The surface covered by this nanobody combined strands, a loop and a short stretch of helix, with hydrophobic side chains lying among charged ones. It belongs to a YpeB-like protein with protease inhibitory function from Pseudoroseicyclus aestuarii, and the sequence used may be a single domain.

Target: MVIVMSKPAAPLLHRLAPAGLALGLLLAAAPASAACYADYKAKQDDPLRLHYGVAEISGACERGNAEAQLRQRLADAGWNLLNVLGLFDDSGLEERRDSAGEFYLRF

Starting nanobody: QVQLVESGGGLVQPGGSLRLSCAASGSISNFDLMGWYRQAPGEQRESVASMLSEDDINYADSVKGRFTISRDNAKNTVALQMNSLKPEDTAVYYCHAAVFIGRFLLGYWGQGTQVTVSS

A model of the two together, with the target as the first chain:
Amino acid sequence: MVIVMSKPAAPLLHRLAPAGLALGLLLAAAPASAACYADYKAKQDDPLRLHYGVAEISGACERGNAEAQLRQRLADAGWNLLNVLGLFDDSGLEERRDSAGEFYLRF
Amino acid sequence: QVQLVESGGGLVQPGGSLRLSCAASGSISNFDLMGWYRQAPGEQRESVASMLSEDDINYADSVKGRFTISRDNAKNTVALQMNSLKPEDTAVYYCHAAVFIGRFLLGYWGQGTQVTVSS
Repeated sequence: MVIVMSKPAAPLLHRLAPAGLALGLLLAAAPASAACYADYKAKQDDPLRLHYGVAEISGACERGNAEAQLRQRLADAGWNLLNVLGLFDDSGLEERRDSAGEFYLRF
Repeated sequence: QVQLVESGGGLVQPGGSLRLSCAASGSISNFDLMGWYRQAPGEQRESVASMLSEDDINYADSVKGRFTISRDNAKNTVALQMNSLKPEDTAVYYCHAAVFIGRFLLGYWGQGTQVTVSS
């Protein structure tokens, strides 16, 4: 008795069904919020240490606001802000993750 | 690559003076941070003096008023003038330098120079 079990559709139908899921993901895409982030340099004294970090900024996405917020938030953690390097949205996060290391979105 | 080479260590009597020097060579000449650490036998390495600029200098409490850090940017060197030396200043002294290259923080250490303060 030779049984030819041809159920070839399962893997292909399984793979092709995601068209509705892909559309659902597009429909469920959160509104793009213009989140504001800054990267910065900071120091600690005694011993003198440096770090590069990335932080989310609340309110106006402008250098003065970022400097004021980071100066306070870093000081609360024992760091002194040296300078803000730049401001960016979500699209700038990934390229800065490795450089920031443990200071990626930490403060 | 970058090399930091210390010099100026040696044996000195209590109350004496030494001047340590650290010459930086290689592809980097614009360090953001330069400083001196020390390590005595059986102890952890500790910061002695460090500077970002002429206006931003830090000293360990135990050396304030006795040690002075300075830089010569033209010669890419950092120095530590050590006055009024005490036996507890005996240690291996290490040069340290750090620099931002874009977003990357890179750090370097010298090989160390021995300072011995003994009668």

Every structure and outcome described here was computed, not measured. Numbering runs sequentially along each chain and follows no antibody scheme. All mutations were in the binder, and each variant was made from and compared with the incumbent, the best design up to that point.

## Phe104Pro

Phe104, in CDR3, rested against the target's helical Ser99. With proline there, the variant ranked far lower and had no reliable docked arrangement. Proline restricts the backbone, which the starting loop may have tolerated poorly, but there were no trustworthy contacts to test that idea.

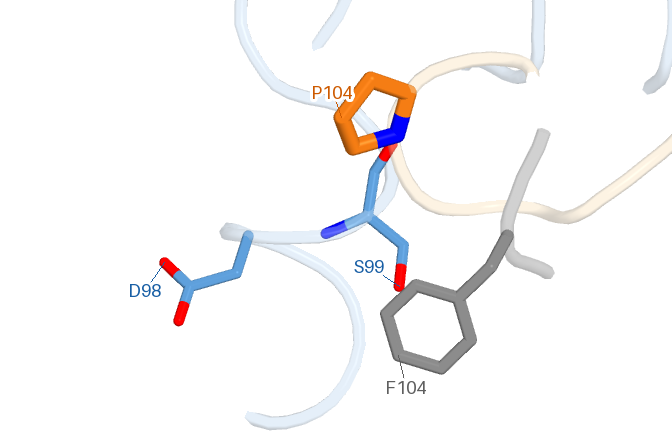
Phe104Pro overlaid on the earlier pose near target Asp98 and Ser99, with the old side chain gray, the new one orange and target residues blue. Throughout, dashed lines are the polar contacts of just the one model drawn; the description keeps to bonds found in a majority of the models.

## Asp32Val/Leu52Met

Asp32 in CDR1 grazed target Leu50, while Leu52 in CDR2 lay against target Lys43, Leu48 and Leu50. The modelled interface deteriorated sharply. Both replacements kept those partners, but binder Asp56 stopped packing against target Lys43, and binder Phe100 left target Tyr52. The pair may have shifted the neighboring loops, though neither mutation could be blamed individually.

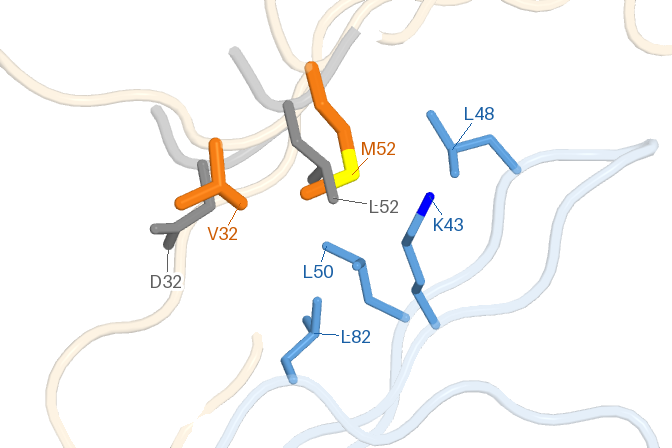
Asp32Val/Leu52Met with target Lys43, Leu48, Leu50 and Leu82.

## Arg103Leu

Arg103 in CDR3 formed a salt bridge with target Glu95 and touched target Tyr52, Ser99 and the like-charged Arg96. The leucine variant was a poorer predicted binder. It kept Tyr52 and Ser99, and binder Phe104 reached target Asp98, but the salt bridge was gone. That charge pair was apparently worth more than relief from any repulsion by Arg96.

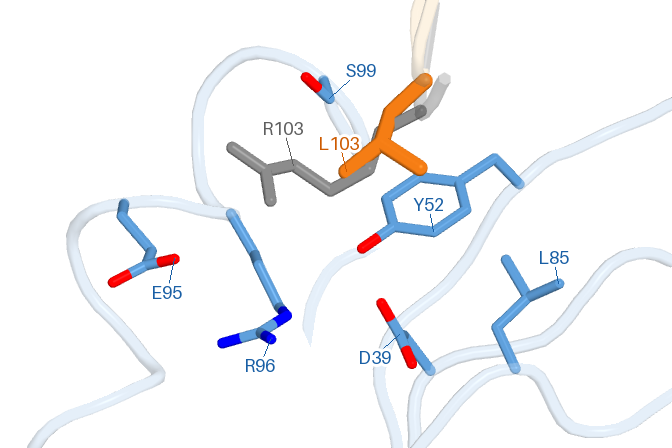
Arg103Leu with target Tyr52, Glu95, Arg96 and Ser99.

## Leu33Phe

Leu33 in CDR1 nestled against the target's Leu48 and Leu50. Phenylalanine was computed to be strongly unfavorable, and the complex could not be placed with confidence. The ring preserved hydrophobicity but was probably too bulky for a space that suited an aliphatic side chain.

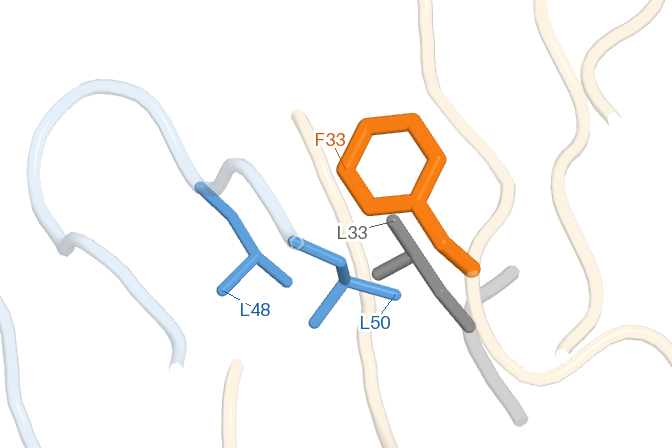
Leu33Phe with target Leu48 and Leu50.

## Phe104Arg

Arginine replaced the CDR3 phenylalanine that leaned on target Ser99. The modelled interface improved, and this variant became the incumbent. Arg104 only brushed Ser99, so new contacts did not explain the gain. Removing an aromatic ring from a polar, possibly exposed spot may have helped.

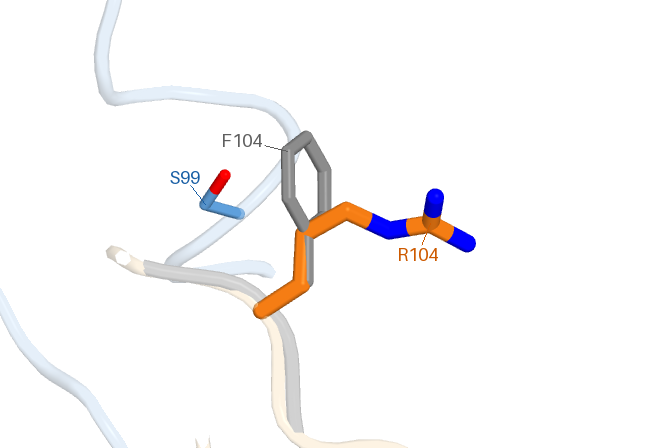
Phe104Arg with target Ser99.

## Asn30Arg/Ala98Glu

Neither Asn30 in CDR1 nor Ala98 in CDR3 had a consistent partner on the target. The double variant ranked higher, and both mutations were carried forward. Arg30 still made no lasting contact, but Glu98 formed a salt bridge with target Arg49 and a hydrogen bond to the backbone of target Leu50. Binder Ser50 also gained a hydrogen bond to the backbone of target Leu48. The contacts suggested that glutamate anchored CDR3 to the strand, although this comparison could not separate the two mutations.

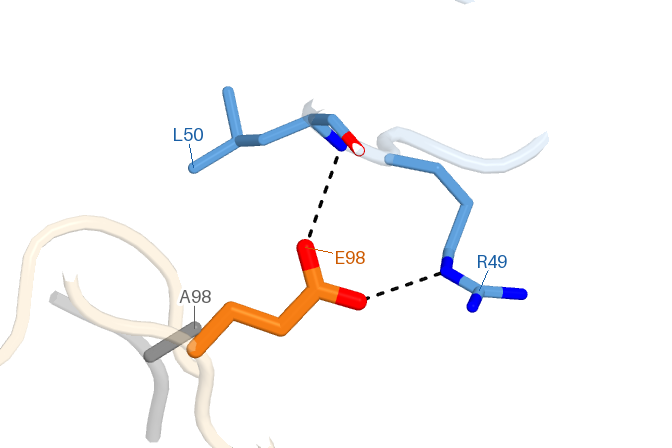
Ala98Glu with target Arg49 and Leu50.

## Leu52Ile

In the incumbent, CDR2's Leu52 contacted target Leu48 and Leu50. Isoleucine left the ranking essentially unchanged and was not adopted. It retained Leu48 but lost Leu50, a contact that may have been dispensable because binder Leu33, Phe100 and Leu105 also covered that residue.

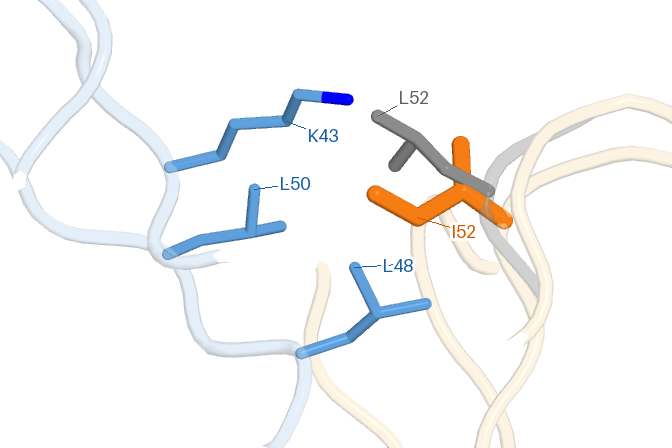
Leu52Ile with target Lys43, Leu48 and Leu50.

## Glu98Tyr

Binder Glu98 held target Arg49 by its charge and the Leu50 backbone by a hydrogen bond. Tyrosine made a much poorer predicted binder. It merely skimmed Leu50, losing both interactions, and binder Ser50 lost its hydrogen bond to target Leu48. Added packing between binder Asp56 and target Lys43 did not compensate. A large neutral ring evidently could not stand in for the carboxylate.

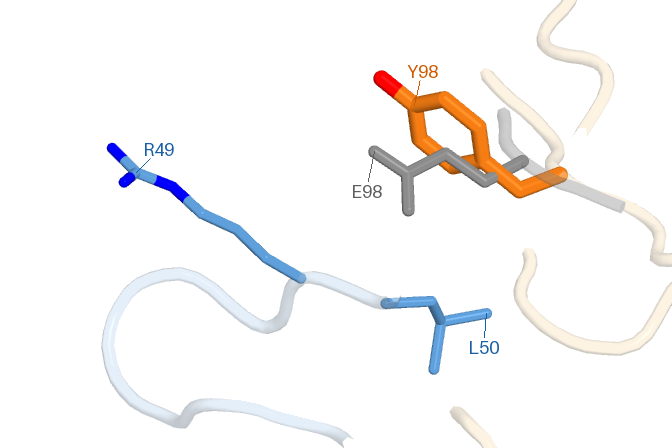
Glu98Tyr with target Arg49 and Leu50.

## Glu98Gln/Arg104Phe

This variant neutralized Glu98, the partner of target Arg49 and Leu50, and restored phenylalanine where Arg104 lightly touched target Ser99. It ranked lower. Gln98 kept the backbone hydrogen bond and lay against Leu50 but could form no salt bridge. Phe104 settled on Ser99, and binder Leu105 picked up target His51. Phenylalanine had already trailed arginine at 104, so the decline could not be assigned to the lost charge alone.

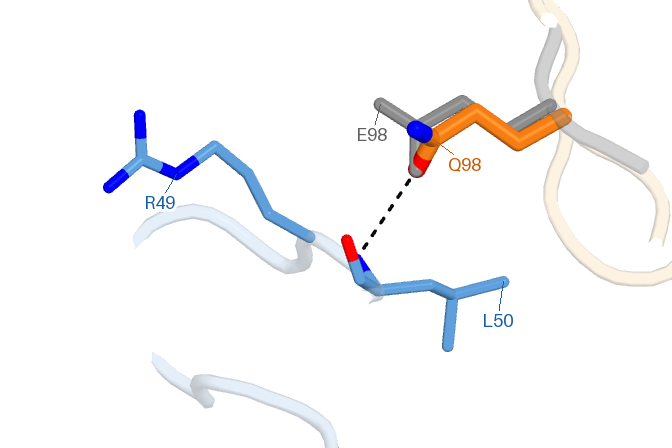
Glu98Gln with target Arg49 and Leu50.

## Met51Trp

Met51 in CDR2 made only glancing contact with target Leu48. Tryptophan was computed to be unfavorable. It engaged Leu48 no better, while binder Ser50, Leu52 and Asn58 lost contacts with target Leu48, Leu50 and Asp46, respectively. Binder Asp56 and Glu98 gained packing against target Lys43 and Arg49, but the bulky ring probably displaced the CDR2 residues around it.

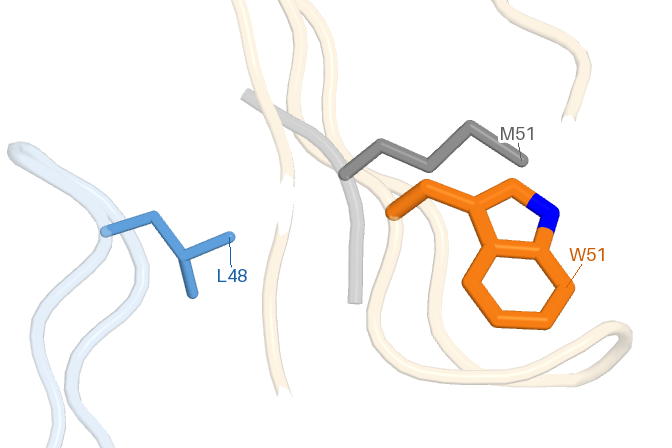
Met51Trp with target Leu48.

## Asp32Pro/Arg103Tyr

Binder Asp32 lay at the fringe of target Leu50. Arg103 by now bridged to both Asp39 and Glu95 on the target, while also lying against Tyr52 and Arg96. The modelled interface deteriorated with this pair. Pro32 remained peripheral, and Tyr103 kept Tyr52 and Arg96 but neither salt bridge. As with leucine at 103, the missing positive charge was a plausible cause, though Pro32 may have contributed.

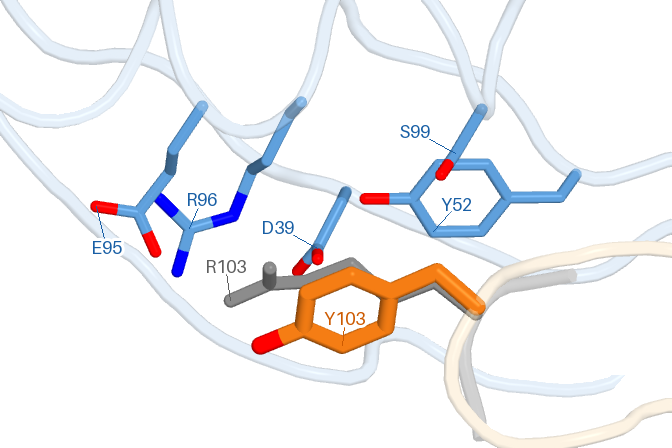
Arg103Tyr with target Asp39, Tyr52, Glu95, Arg96 and Ser99.

## Arg104Pro

Binder Arg104 had just a slight contact with target Ser99. Proline gave a better predicted binder, which took over as the incumbent. Pro104 fitted against Ser99 and may have stiffened CDR3 in a useful shape. The same residue had fared very badly in the starting design, which lacked Arg30 and Glu98. Perhaps the constraint helped only once the loop was anchored elsewhere.

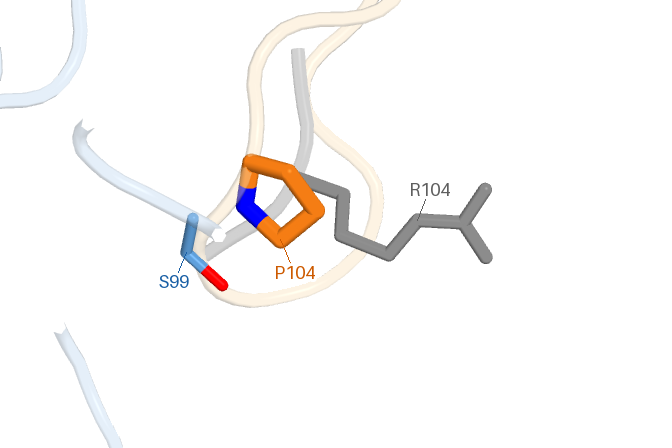
Arg104Pro with target Ser99.

## Leu105Tyr

Leu105 in CDR3 sat against target Leu50. The tyrosine variant ranked far lower. Tyr105 reached target Lys41 and His51 as well as Leu50, but binder Glu98 lost both its salt bridge and its hydrogen bond, and binder Phe100 exchanged target Leu50 for Leu85. The larger side chain seemed to win its extra contacts by pushing more valuable ones out of place.

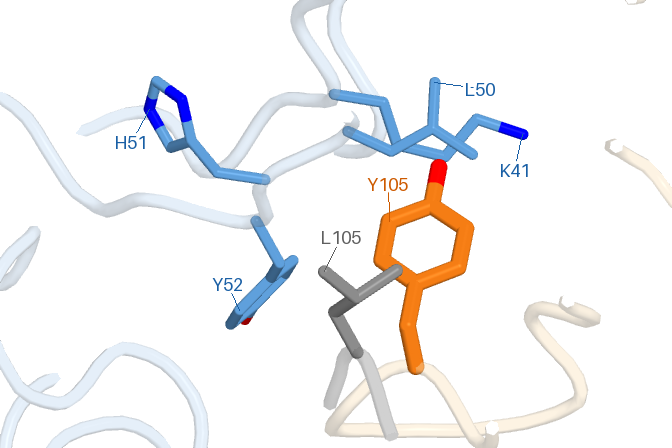
Leu105Tyr with target Lys41, Leu50, His51 and Tyr52.

## Leu33Ile

Isoleucine replaced the CDR1 leucine that covered target Leu48 and Leu50. The change was computed to be roughly neutral, and the incumbent stayed. Ile33 kept both partners and added target Arg49, while binder Leu52 lost target Leu50. Set beside the phenylalanine result, this suggested that size mattered more here than branching.

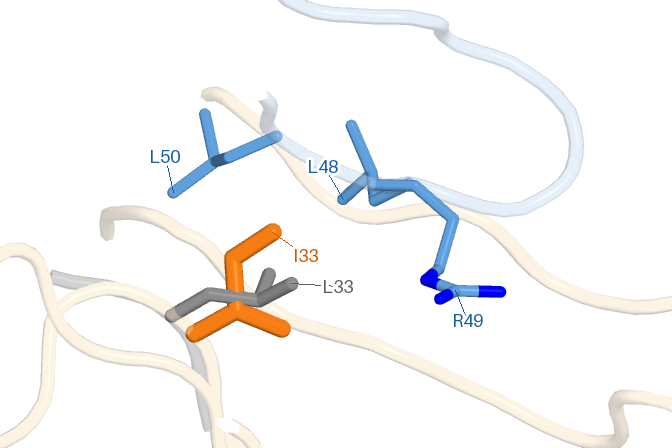
Leu33Ile with target Leu48, Arg49 and Leu50.

## Glu98Ala/Pro104Tyr

Both mutations fell in CDR3, where Glu98 bonded to target Arg49 and the Leu50 backbone, and Pro104 touched target Ser99. The modelled interface deteriorated severely. Ala98 had no stable partner, Tyr104 still met Ser99, and binder Leu52 gained target Lys43 and Leu48. Losing the glutamate probably did much of the damage, although exchanging proline for an aromatic residue could have added to it.

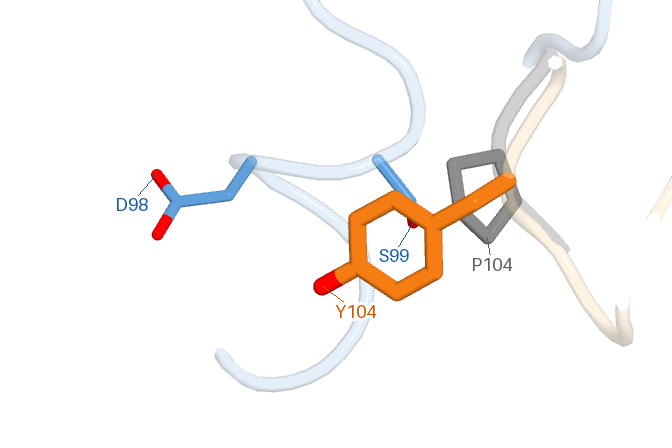
Pro104Tyr with target Asp98 and Ser99.

## Leu52Ile/Phe100Ser

Binder Leu52 touched target Leu50, while Phe100 in CDR3 spread across target Lys41, Leu50, His51 and Tyr52. The pair was computed to be highly unfavorable, leaving no dependable model of the complex. Leu52Ile alone had been neutral in an earlier incumbent, so suspicion fell mainly on Phe100Ser. A small polar side chain would leave that broad patch of strand uncovered.

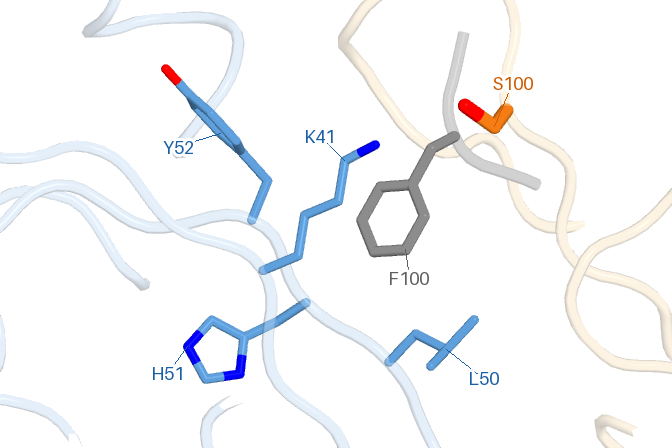
Phe100Ser overlaid on the earlier pose with target Lys41, Leu50, His51 and Tyr52.

## Ser50Lys

Ser50 in CDR2 lay against the target's loop residue Leu48. With lysine, the design was a far poorer predicted binder. Lys50 packed against Leu48 and hydrogen-bonded to its backbone, and binder Leu52 also gained Leu48. However, binder Ser47 lost target Pro47, binder Asn58 lost Leu48, and Glu98 no longer paired with target Arg49. The long, charged chain probably disturbed the way the target's loop sat against the binder.

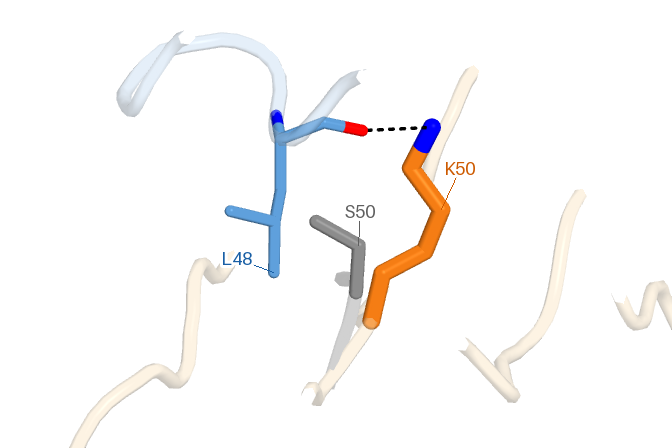
Ser50Lys with target Leu48.

## Glu98Gly

Glycine removed the binder side chain that linked CDR3 to target Arg49 and the Leu50 backbone. The variant ranked far lower, with no convincing bound arrangement. Added backbone flexibility may have compounded the loss of both interactions. Together with Glu98Tyr, this single mutation supported an anchoring role for the glutamate.

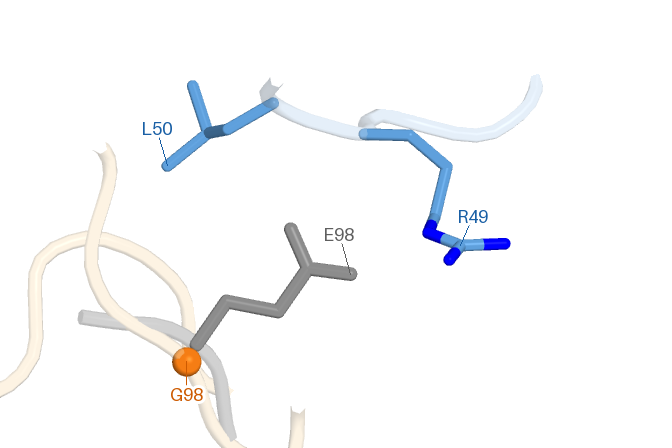
Glu98Gly overlaid on the earlier pose with target Arg49 and Leu50.

## The best design and what the target favors

The best design carried Asn30Arg/Ala98Glu/Phe104Pro. It ranked far higher than the starting nanobody, and its interface was predicted with confidence.

Final nanobody: QVQLVESGGGLVQPGGSLRLSCAASGSISRFDLMGWYRQAPGEQRESVASMLSEDDINYADSVKGRFTISRDNAKNTVALQMNSLKPEDTAVYYCHAEVFIGRPLLGYWGQGTQVTVSS

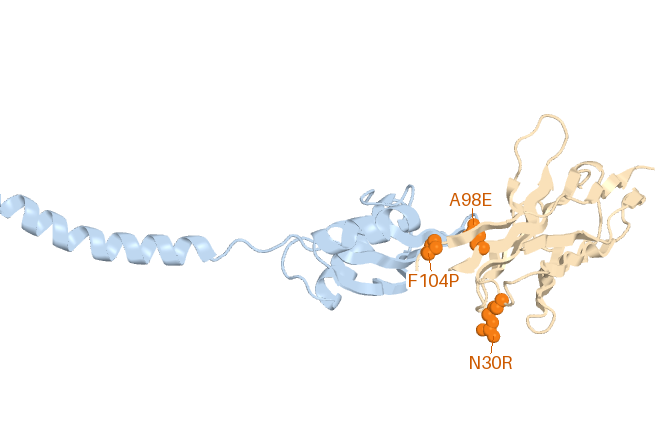
The final complex, with the target pale blue, the binder pale orange and side chains that differ from the start as orange spheres.

The predictions favored a hydrophobic center over target Leu48 and Leu50, made of leucine or isoleucine at binder positions 33 and 52 and leucine at 105. They also favored keeping the ring of binder Phe100 across target Lys41, Leu50, His51 and Tyr52, and a small serine at binder position 50 beside the target's loop.

Around that center, the models preferred matched charges. Binder Glu98 paired with target Arg49 and reached the Leu50 backbone, and every variant that removed it ranked lower. Binder Arg103 paired with target Asp39 and Glu95 and was favored despite the nearby Arg96. Binder Asp56 bridged to target Lys43, but was never mutated, and the contribution of Arg30 was never isolated. Proline was preferred at binder position 104, but only with Arg30 and Glu98 present.

The predictions argued against neutralizing binder positions 98 or 103, and against enlarging the side chains at 33, 50, 51 or 105. Extra contacts from a bigger residue did not pay when neighboring interactions were lost.